# Mutational analysis of a minibinder against a STAS domain-containing protein

The target was a STAS domain-containing protein from Planctomycetota.

Target sequence: MSKPTIFETEIENATLIVAPRGDVSTLAGEDVHTELLGLLDQLQLADVKHVVVDLKRASYFGSSMLGAMNALWSRIRSHGGNMALCNVSETGLEILQVSKFDTLWPICASREEALKDVLG

Starting binder sequence: SKKLSEMSDEELRKLFDDLIEDLKEQYYYLVRNGGDEEEIKIIKMAIDYLKEYLERELENRAKKRKQ

All structures and binding effects described here were predicted by computation, not measured at the bench.

## p.Leu15Phe/p.Leu23Phe/p.Ile43Val

This design was predicted to weaken binding, so the starting sequence remained the template. In the binder's first helix, Phe15 added the target's Tyr60 to its Ile95 contact, and Phe23 reached Ser63, Leu66 and Phe101. However, the shorter Val43 lost the target's Asn70, binder Leu19 lost Leu66, and binder Asp22 and Gln26 lost their hydrogen bonds to the Gly67 backbone. The added bulk may have displaced its neighbours.

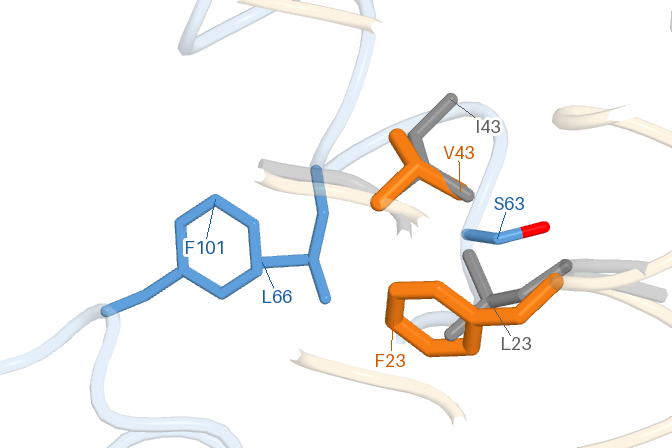
Mutations p.Leu23Phe/p.Ile43Val near target Ser63, Leu66 and Phe101, with the old binder overlaid on the new pose, old side chains gray, new ones orange and target residues blue. These views use one predicted model apiece and draw its polar contacts as dashes; the text counts only contacts that most of the models share.

## p.Lys2Leu/p.Asp36Arg/p.Glu39Leu

Predicted affinity was essentially unchanged, and the template stayed. Leu2 preserved a backbone hydrogen bond to the target's Thr91. Arg36, in the loop between the helices, gave up the salt bridge to target Arg77, while Leu39 traded a hydrogen bond to Ser74 for packing against Trp73. Either these polar contacts mattered little or the new packing compensated.

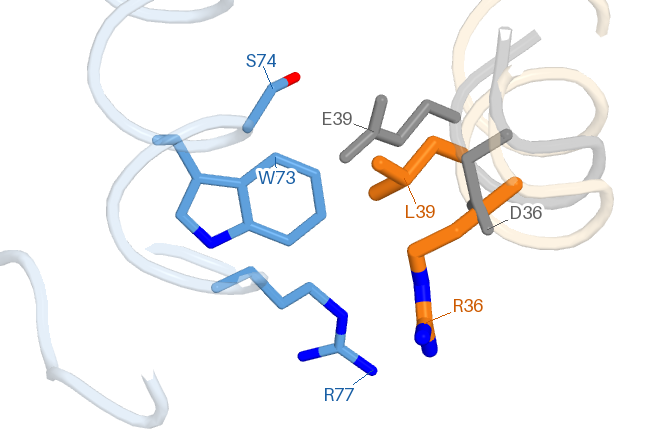
Mutations p.Asp36Arg/p.Glu39Leu with target Trp73, Ser74 and Arg77.

## p.Leu19Thr/p.Ile42Ala/p.Ala46Gly/p.Leu50Arg

By the model, this design was far less likely to bind, and it docked differently. Binder Leu19 had covered the target's Ser63, Leu66 and Ile95, while Ile42, Ala46 and Leu50 lined the second helix against Trp73, Val98, Ser99, Phe101 and Leu104. Shrinking three of these residues and charging the fourth probably dismantled the hydrophobic core of the interface, despite new hydrogen bonds from Arg50.

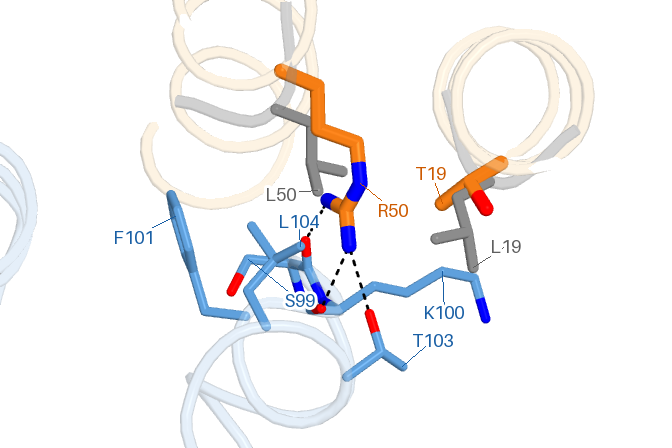
Mutations p.Leu19Thr/p.Leu50Arg near target Ser99, Lys100, Phe101, Thr103 and Leu104, with the old binder overlaid on the new pose.

## p.Leu4Gln/p.Leu19Tyr/p.Tyr49Gly

Predicted affinity fell sharply. Tyr19 retained the leucine's contacts and added a hydrogen bond to the target's Phe61 backbone. Gln4, however, no longer packed against target Glu94, and Gly49 left Ser99 and Lys100 uncovered. Glycine also tends to destabilise helices, which may have contributed.

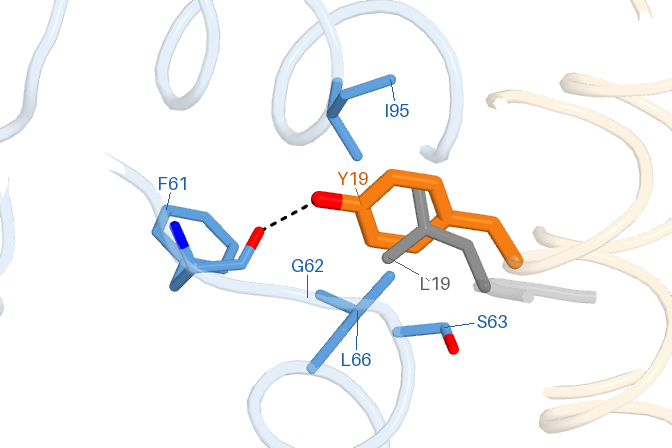
Mutation p.Leu19Tyr with target Phe61, Gly62, Ser63, Leu66 and Ile95.

## p.Leu23Gly/p.Gln26Phe/p.Glu39Tyr

The design was inferior by the score. Phe26 lay against the target's Asn70 and Ala71 but could not reproduce the glutamine's hydrogen bonds to Gly67 and Asn70. Tyr39 formed its own bonds to Asn70, apparently too little to offset that loss and a mid-helix glycine at position 23.

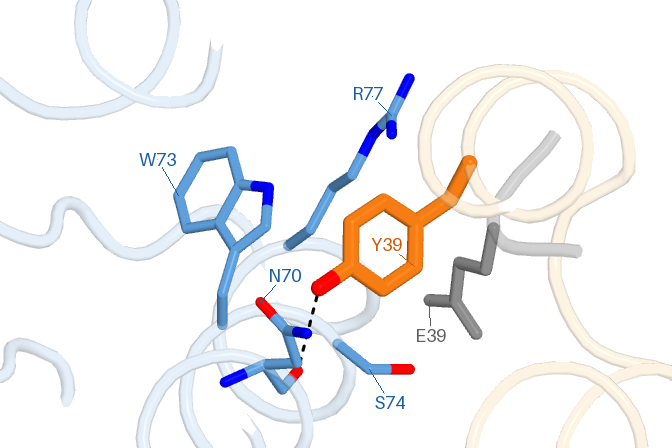
Mutation p.Glu39Tyr with target Asn70, Trp73, Ser74 and Arg77.

## p.Ile43Leu/p.Tyr49Arg/p.Tyr53Lys

These mutations were predicted to strengthen binding, and the design became the template. Arg49 stayed against the target's Lys100 and gained a hydrogen bond to the Ser99 backbone. Lys53 maintained contact with target Val98, whereas Leu43 only grazed Asn70. Long, flexible side chains plausibly suited this edge by supplying both aliphatic packing and a polar tip, although no mutation was tested alone.

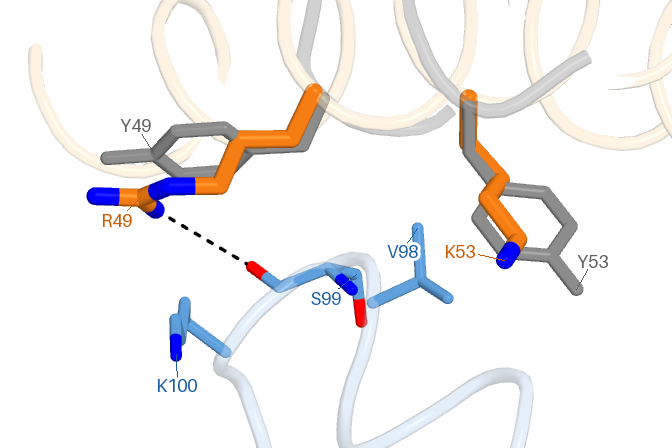
Mutations p.Tyr49Arg/p.Tyr53Lys with target Val98, Ser99 and Lys100.

## p.Asp22Glu/p.Glu39Asp/p.Ala46Gly

Predicted affinity fell relative to the new template. Asp39 kept a salt bridge to the target's Arg77 but no longer reached Trp73 or Ser74, and Gly46 lost contact with Phe101. Glu22 exchanged a hydrogen bond to target Gly67 for packing on Ser63 and Gly67. The two shortened side chains were the likelier cause.

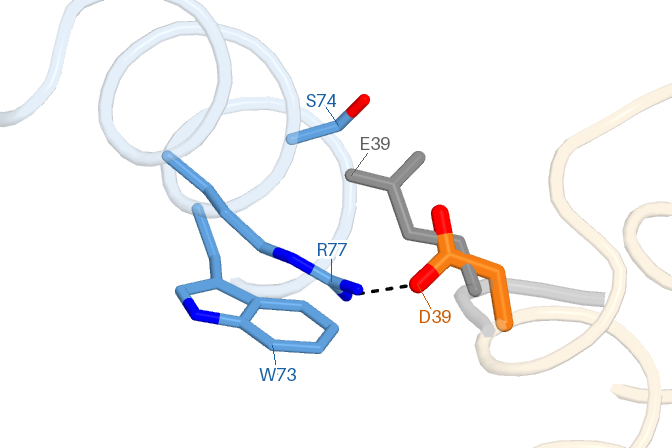
Mutation p.Glu39Asp with target Trp73, Ser74 and Arg77.

## p.Leu4Phe/p.Leu23Arg/p.Leu43Tyr/p.Ala46Val

This design was greatly inferior by the score and could not be placed reliably on the target. In the template, binder Leu23 and Ala46 both touched the target's Phe101. A charge and a branched side chain may have been hard to accommodate there, but no dependable contacts were available to confirm this.

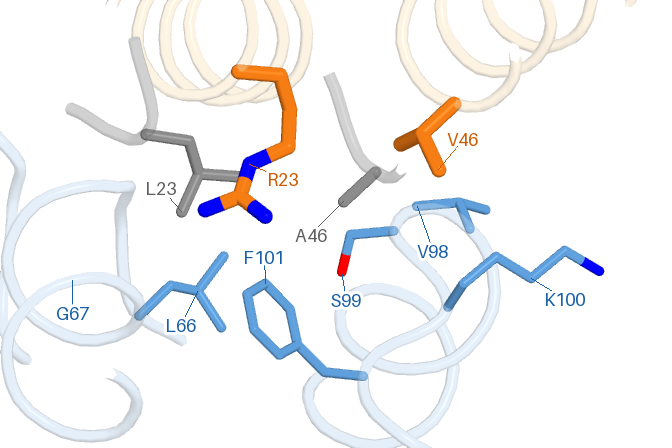
Mutations p.Leu23Arg/p.Ala46Val with target Leu66, Gly67 and Val98 to Phe101.

## p.Lys3Arg/p.Asp22Glu/p.Glu25Lys/p.Leu50Phe

Predicted affinity rose, and this design replaced the template. Where Leu50 had touched only the target's Val98 and Ser99, Phe50 also reached Leu66 and Ile95, apparently filling the hydrophobic patch more completely. Arg3 formed a salt bridge with target Glu90, Glu22 rested on Ser63 and Gly67, and Lys25 made no lasting contact. Their individual contributions were unresolved.

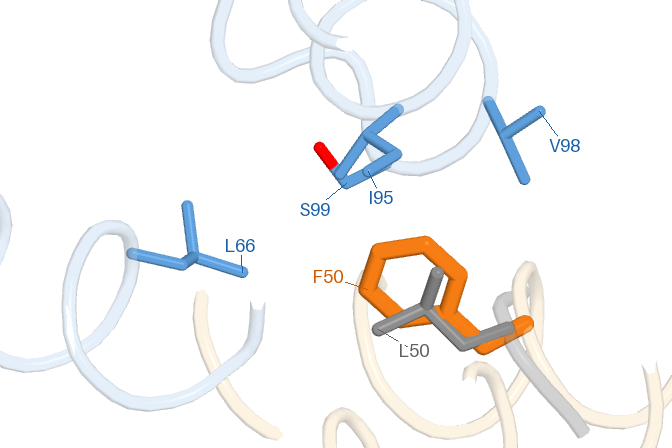
Mutation p.Leu50Phe with target Leu66, Ile95, Val98 and Ser99.

## p.Lys14Ala/p.Glu21Ser/p.Glu57Asp

The design was comparable by the score and was not carried forward. None of these helical positions engaged the target consistently before or after mutation, which probably explained their tolerance.

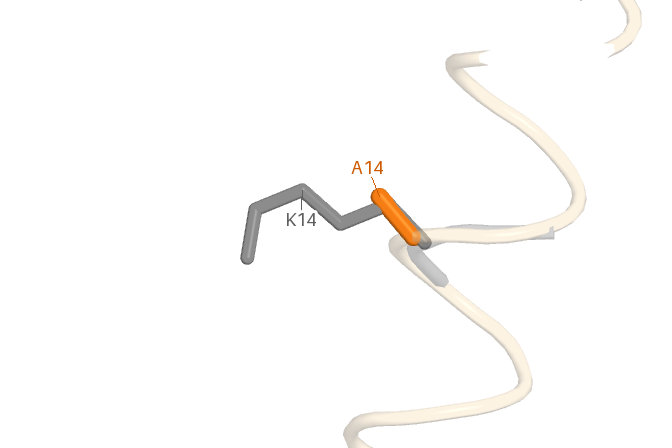
Mutation p.Lys14Ala, with no target residue near enough to be drawn.

## p.Asp18Tyr/p.Leu19Arg/p.Glu22Lys/p.Asp36Glu

The model judged this design much less likely to bind and found no reliable binding mode. Arg19 introduced a charge where leucine had met the target's Leu66 and Ile95, and Lys22 reversed the charge beside Ser63 and Gly67. The cost of burying arginine was a plausible, though unisolated, explanation.

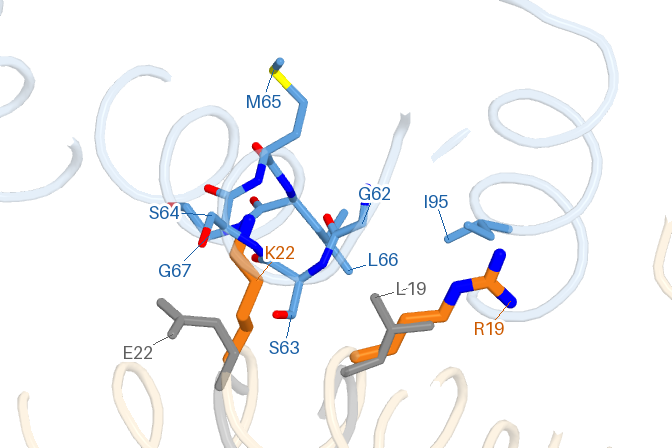
Mutations p.Leu19Arg/p.Glu22Lys overlaid on the template's pose, near target Gly62 to Gly67 and Ile95.

## p.Met7Phe/p.Lys14Ala/p.Asp17Ala

No appreciable change in binding was predicted, and the template was retained. Phe7 packed against the target's Thr91, which methionine had only brushed, while both alanines remained clear of the interface. Extra contact at this periphery seemed to bring little benefit.

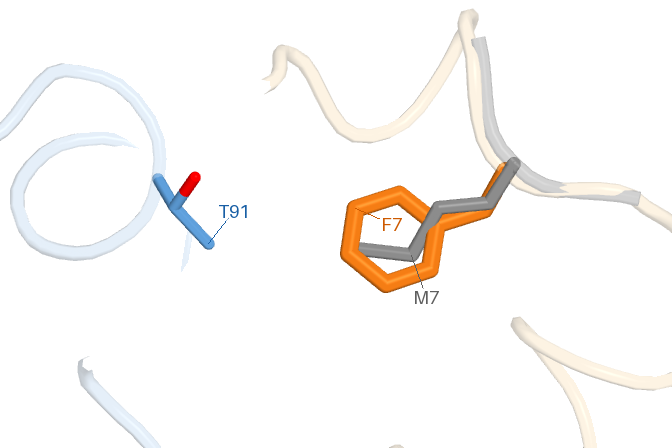
Mutation p.Met7Phe with target Thr91.

## p.Glu22Thr/p.Glu38Tyr/p.Phe50Leu

Predicted affinity held roughly steady, leaving the template in place. Leu50 touched only the target's Val98, and Thr22 only Ser63, but Tyr38 gained packing against Trp73 and Arg77. Either that gain balanced the losses, or Phe50 mattered less than its many contacts suggested.

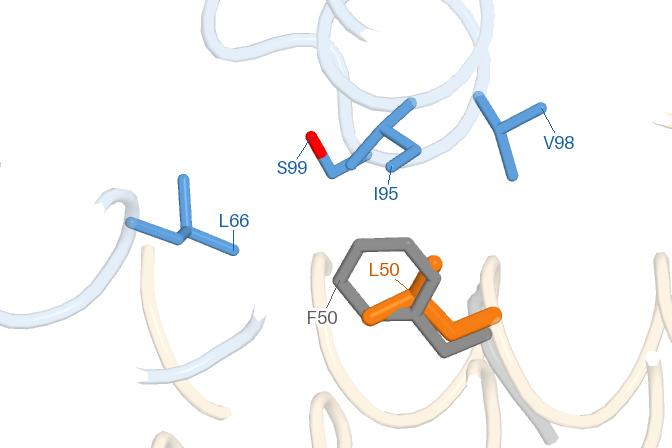
Mutation p.Phe50Leu with target Leu66, Ile95, Val98 and Ser99.

## p.Lys2Ala/p.Leu15Ile/p.Ala46Leu/p.Phe50Ser

These mutations were predicted to weaken binding severely, and no trustworthy pose emerged. Ser50 removed the ring that had covered the target's Leu66, Ile95 and Val98, while Leu46 added bulk where alanine had sat against Ser99 and Phe101. A cavity beside a crowded site could have prevented the second helix from seating.

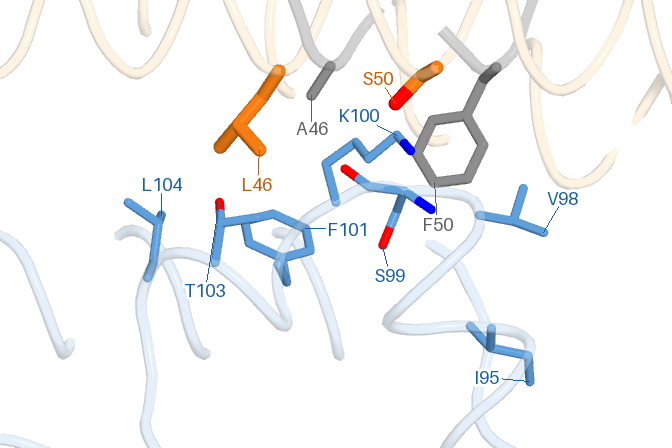
Mutations p.Ala46Leu/p.Phe50Ser with target Ile95, Val98 to Phe101, Thr103 and Leu104.

## p.Lys2Arg/p.Asp18Asn/p.Leu23Tyr/p.Glu39Lys

Predicted affinity dropped steeply as the binder shifted on the target. Tyr23 spread across the target's Gly62, Ser63, Leu66 and Phe101, while binder Leu19 lost Ser63 and Leu66, echoing the earlier phenylalanine at position 23. Lys39 forfeited the glutamate's contacts with Trp73, Ser74 and Arg77, perhaps repelled by that target arginine.

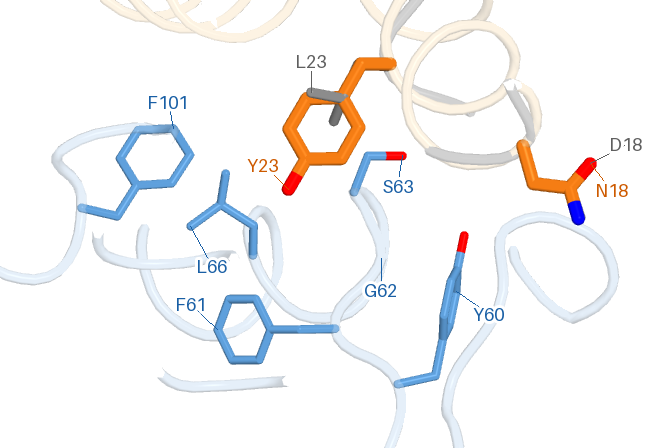
Mutations p.Asp18Asn/p.Leu23Tyr near target Tyr60 to Ser63, Leu66 and Phe101, with the old binder overlaid on the new pose.

## p.Leu19Phe/p.Leu23Ile/p.Glu38Arg/p.Arg49Leu

This design was inferior by the score. Phe19 and Ile23 preserved the leucines' contacts, although binder Leu15 lost the target's Ile95. Arg38 brought a like charge close to target Arg77, and Leu49 could not hydrogen-bond to the Ser99 backbone. Any of these changes could have contributed.

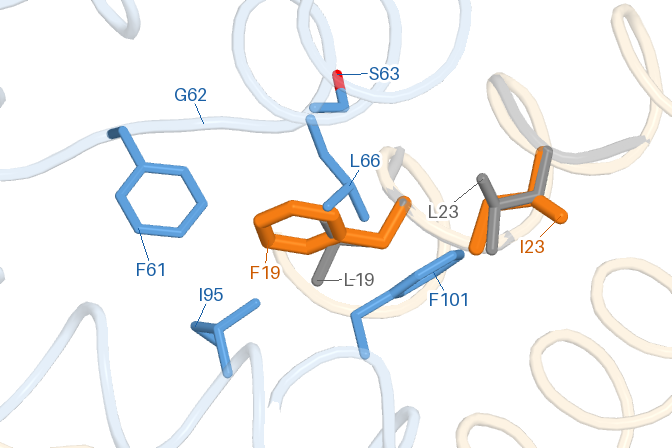
Mutations p.Leu19Phe/p.Leu23Ile with target Phe61, Gly62, Ser63, Leu66, Ile95 and Phe101.

## p.Leu4Glu/p.Leu19Gln/p.Gln26Thr/p.Arg49Tyr

Binding became far less likely by the model, which settled on no credible pose. Glu4 placed an acid where leucine had met the target's Glu94, and Gln19 made a central hydrophobic position polar. Thr26 was probably too short to bridge target Gly67 and Asn70, and Tyr49 removed the arginine that had bonded to Ser99.

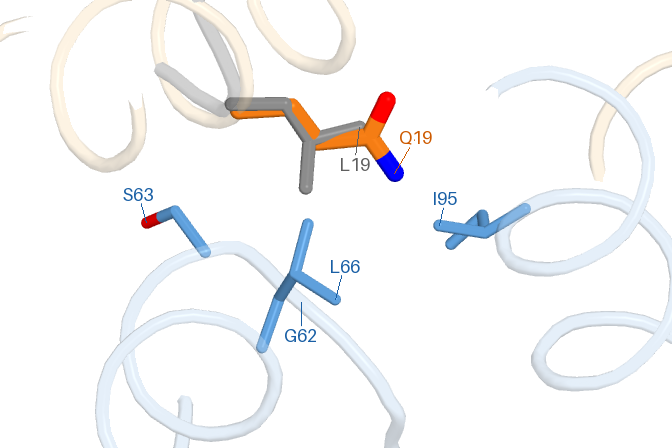
Mutation p.Leu19Gln overlaid on the template's pose, near target Gly62, Ser63, Leu66 and Ile95.

## p.Arg3Glu/p.Glu22Pro/p.Asp36Glu/p.Glu38Gln

A large fall in affinity was predicted. Glu3 turned the salt bridge with the target's Glu90 into a like-charge encounter, and binder Leu4 lost its backbone bond to Glu94. Pro22 probably distorted the first helix, where Leu15 lost target Ile95 and Leu19 lost Ser63. Glu36 kept the bridge to Arg77, and Gln38 remained marginal.

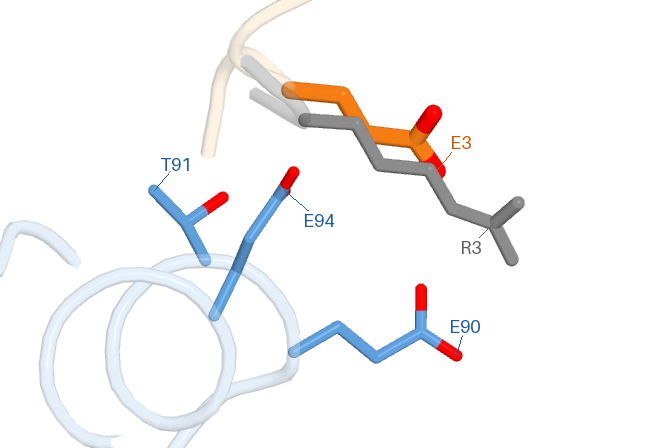
Mutation p.Arg3Glu with target Glu90, Thr91 and Glu94.

## The final design and the target's preferences

The best design carried p.Lys3Arg/p.Asp22Glu/p.Glu25Lys/p.Ile43Leu/p.Tyr49Arg/p.Leu50Phe/p.Tyr53Lys. It was superior to the starting binder by the score, and its interface was modelled with confidence.

Final binder sequence: SKRLSEMSDEELRKLFDDLIEELKKQYYYLVRNGGDEEEIKILKMAIDRFKEKLERELENRAKKRKQ

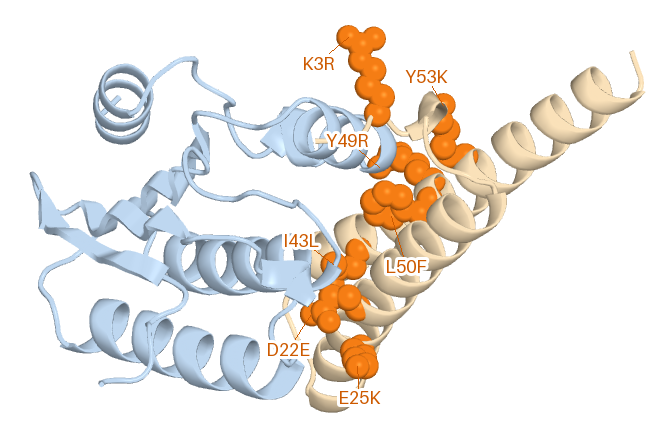
The final complex, with the target pale blue, the binder pale orange and side chains that differ from the start as orange spheres.

Because mutations were always combined, preferences at single positions remained inferences. The predictions favored a closely fitted hydrophobic centre against the target's Leu66, Ile95, Val98, Phe101 and Leu104, supplied by binder Leu15, Leu19, Leu23, Ile42, Ala46 and phenylalanine or leucine at position 50. Every design that replaced Leu19, Leu23 or Ala46 fared worse, whether the new residue was larger or smaller.

Around that centre, the predictions favored Gln26 to hydrogen-bond with target Gly67 and Asn70, Arg49 to reach the Ser99 backbone, and Lys53 beside Val98. Near the binder's N-terminus, they favored a basic residue at position 3 facing target Glu90, and Leu4 against Glu94. At position 39, glutamate or leucine could span target Trp73 and Ser74, while the salt bridge from position 36 appeared dispensable. The features to avoid were polar or charged residues in the hydrophobic centre, glycine or proline within the helices, acids facing target Glu90 or Glu94, and bases at binder positions 38 and 39 beside target Arg77.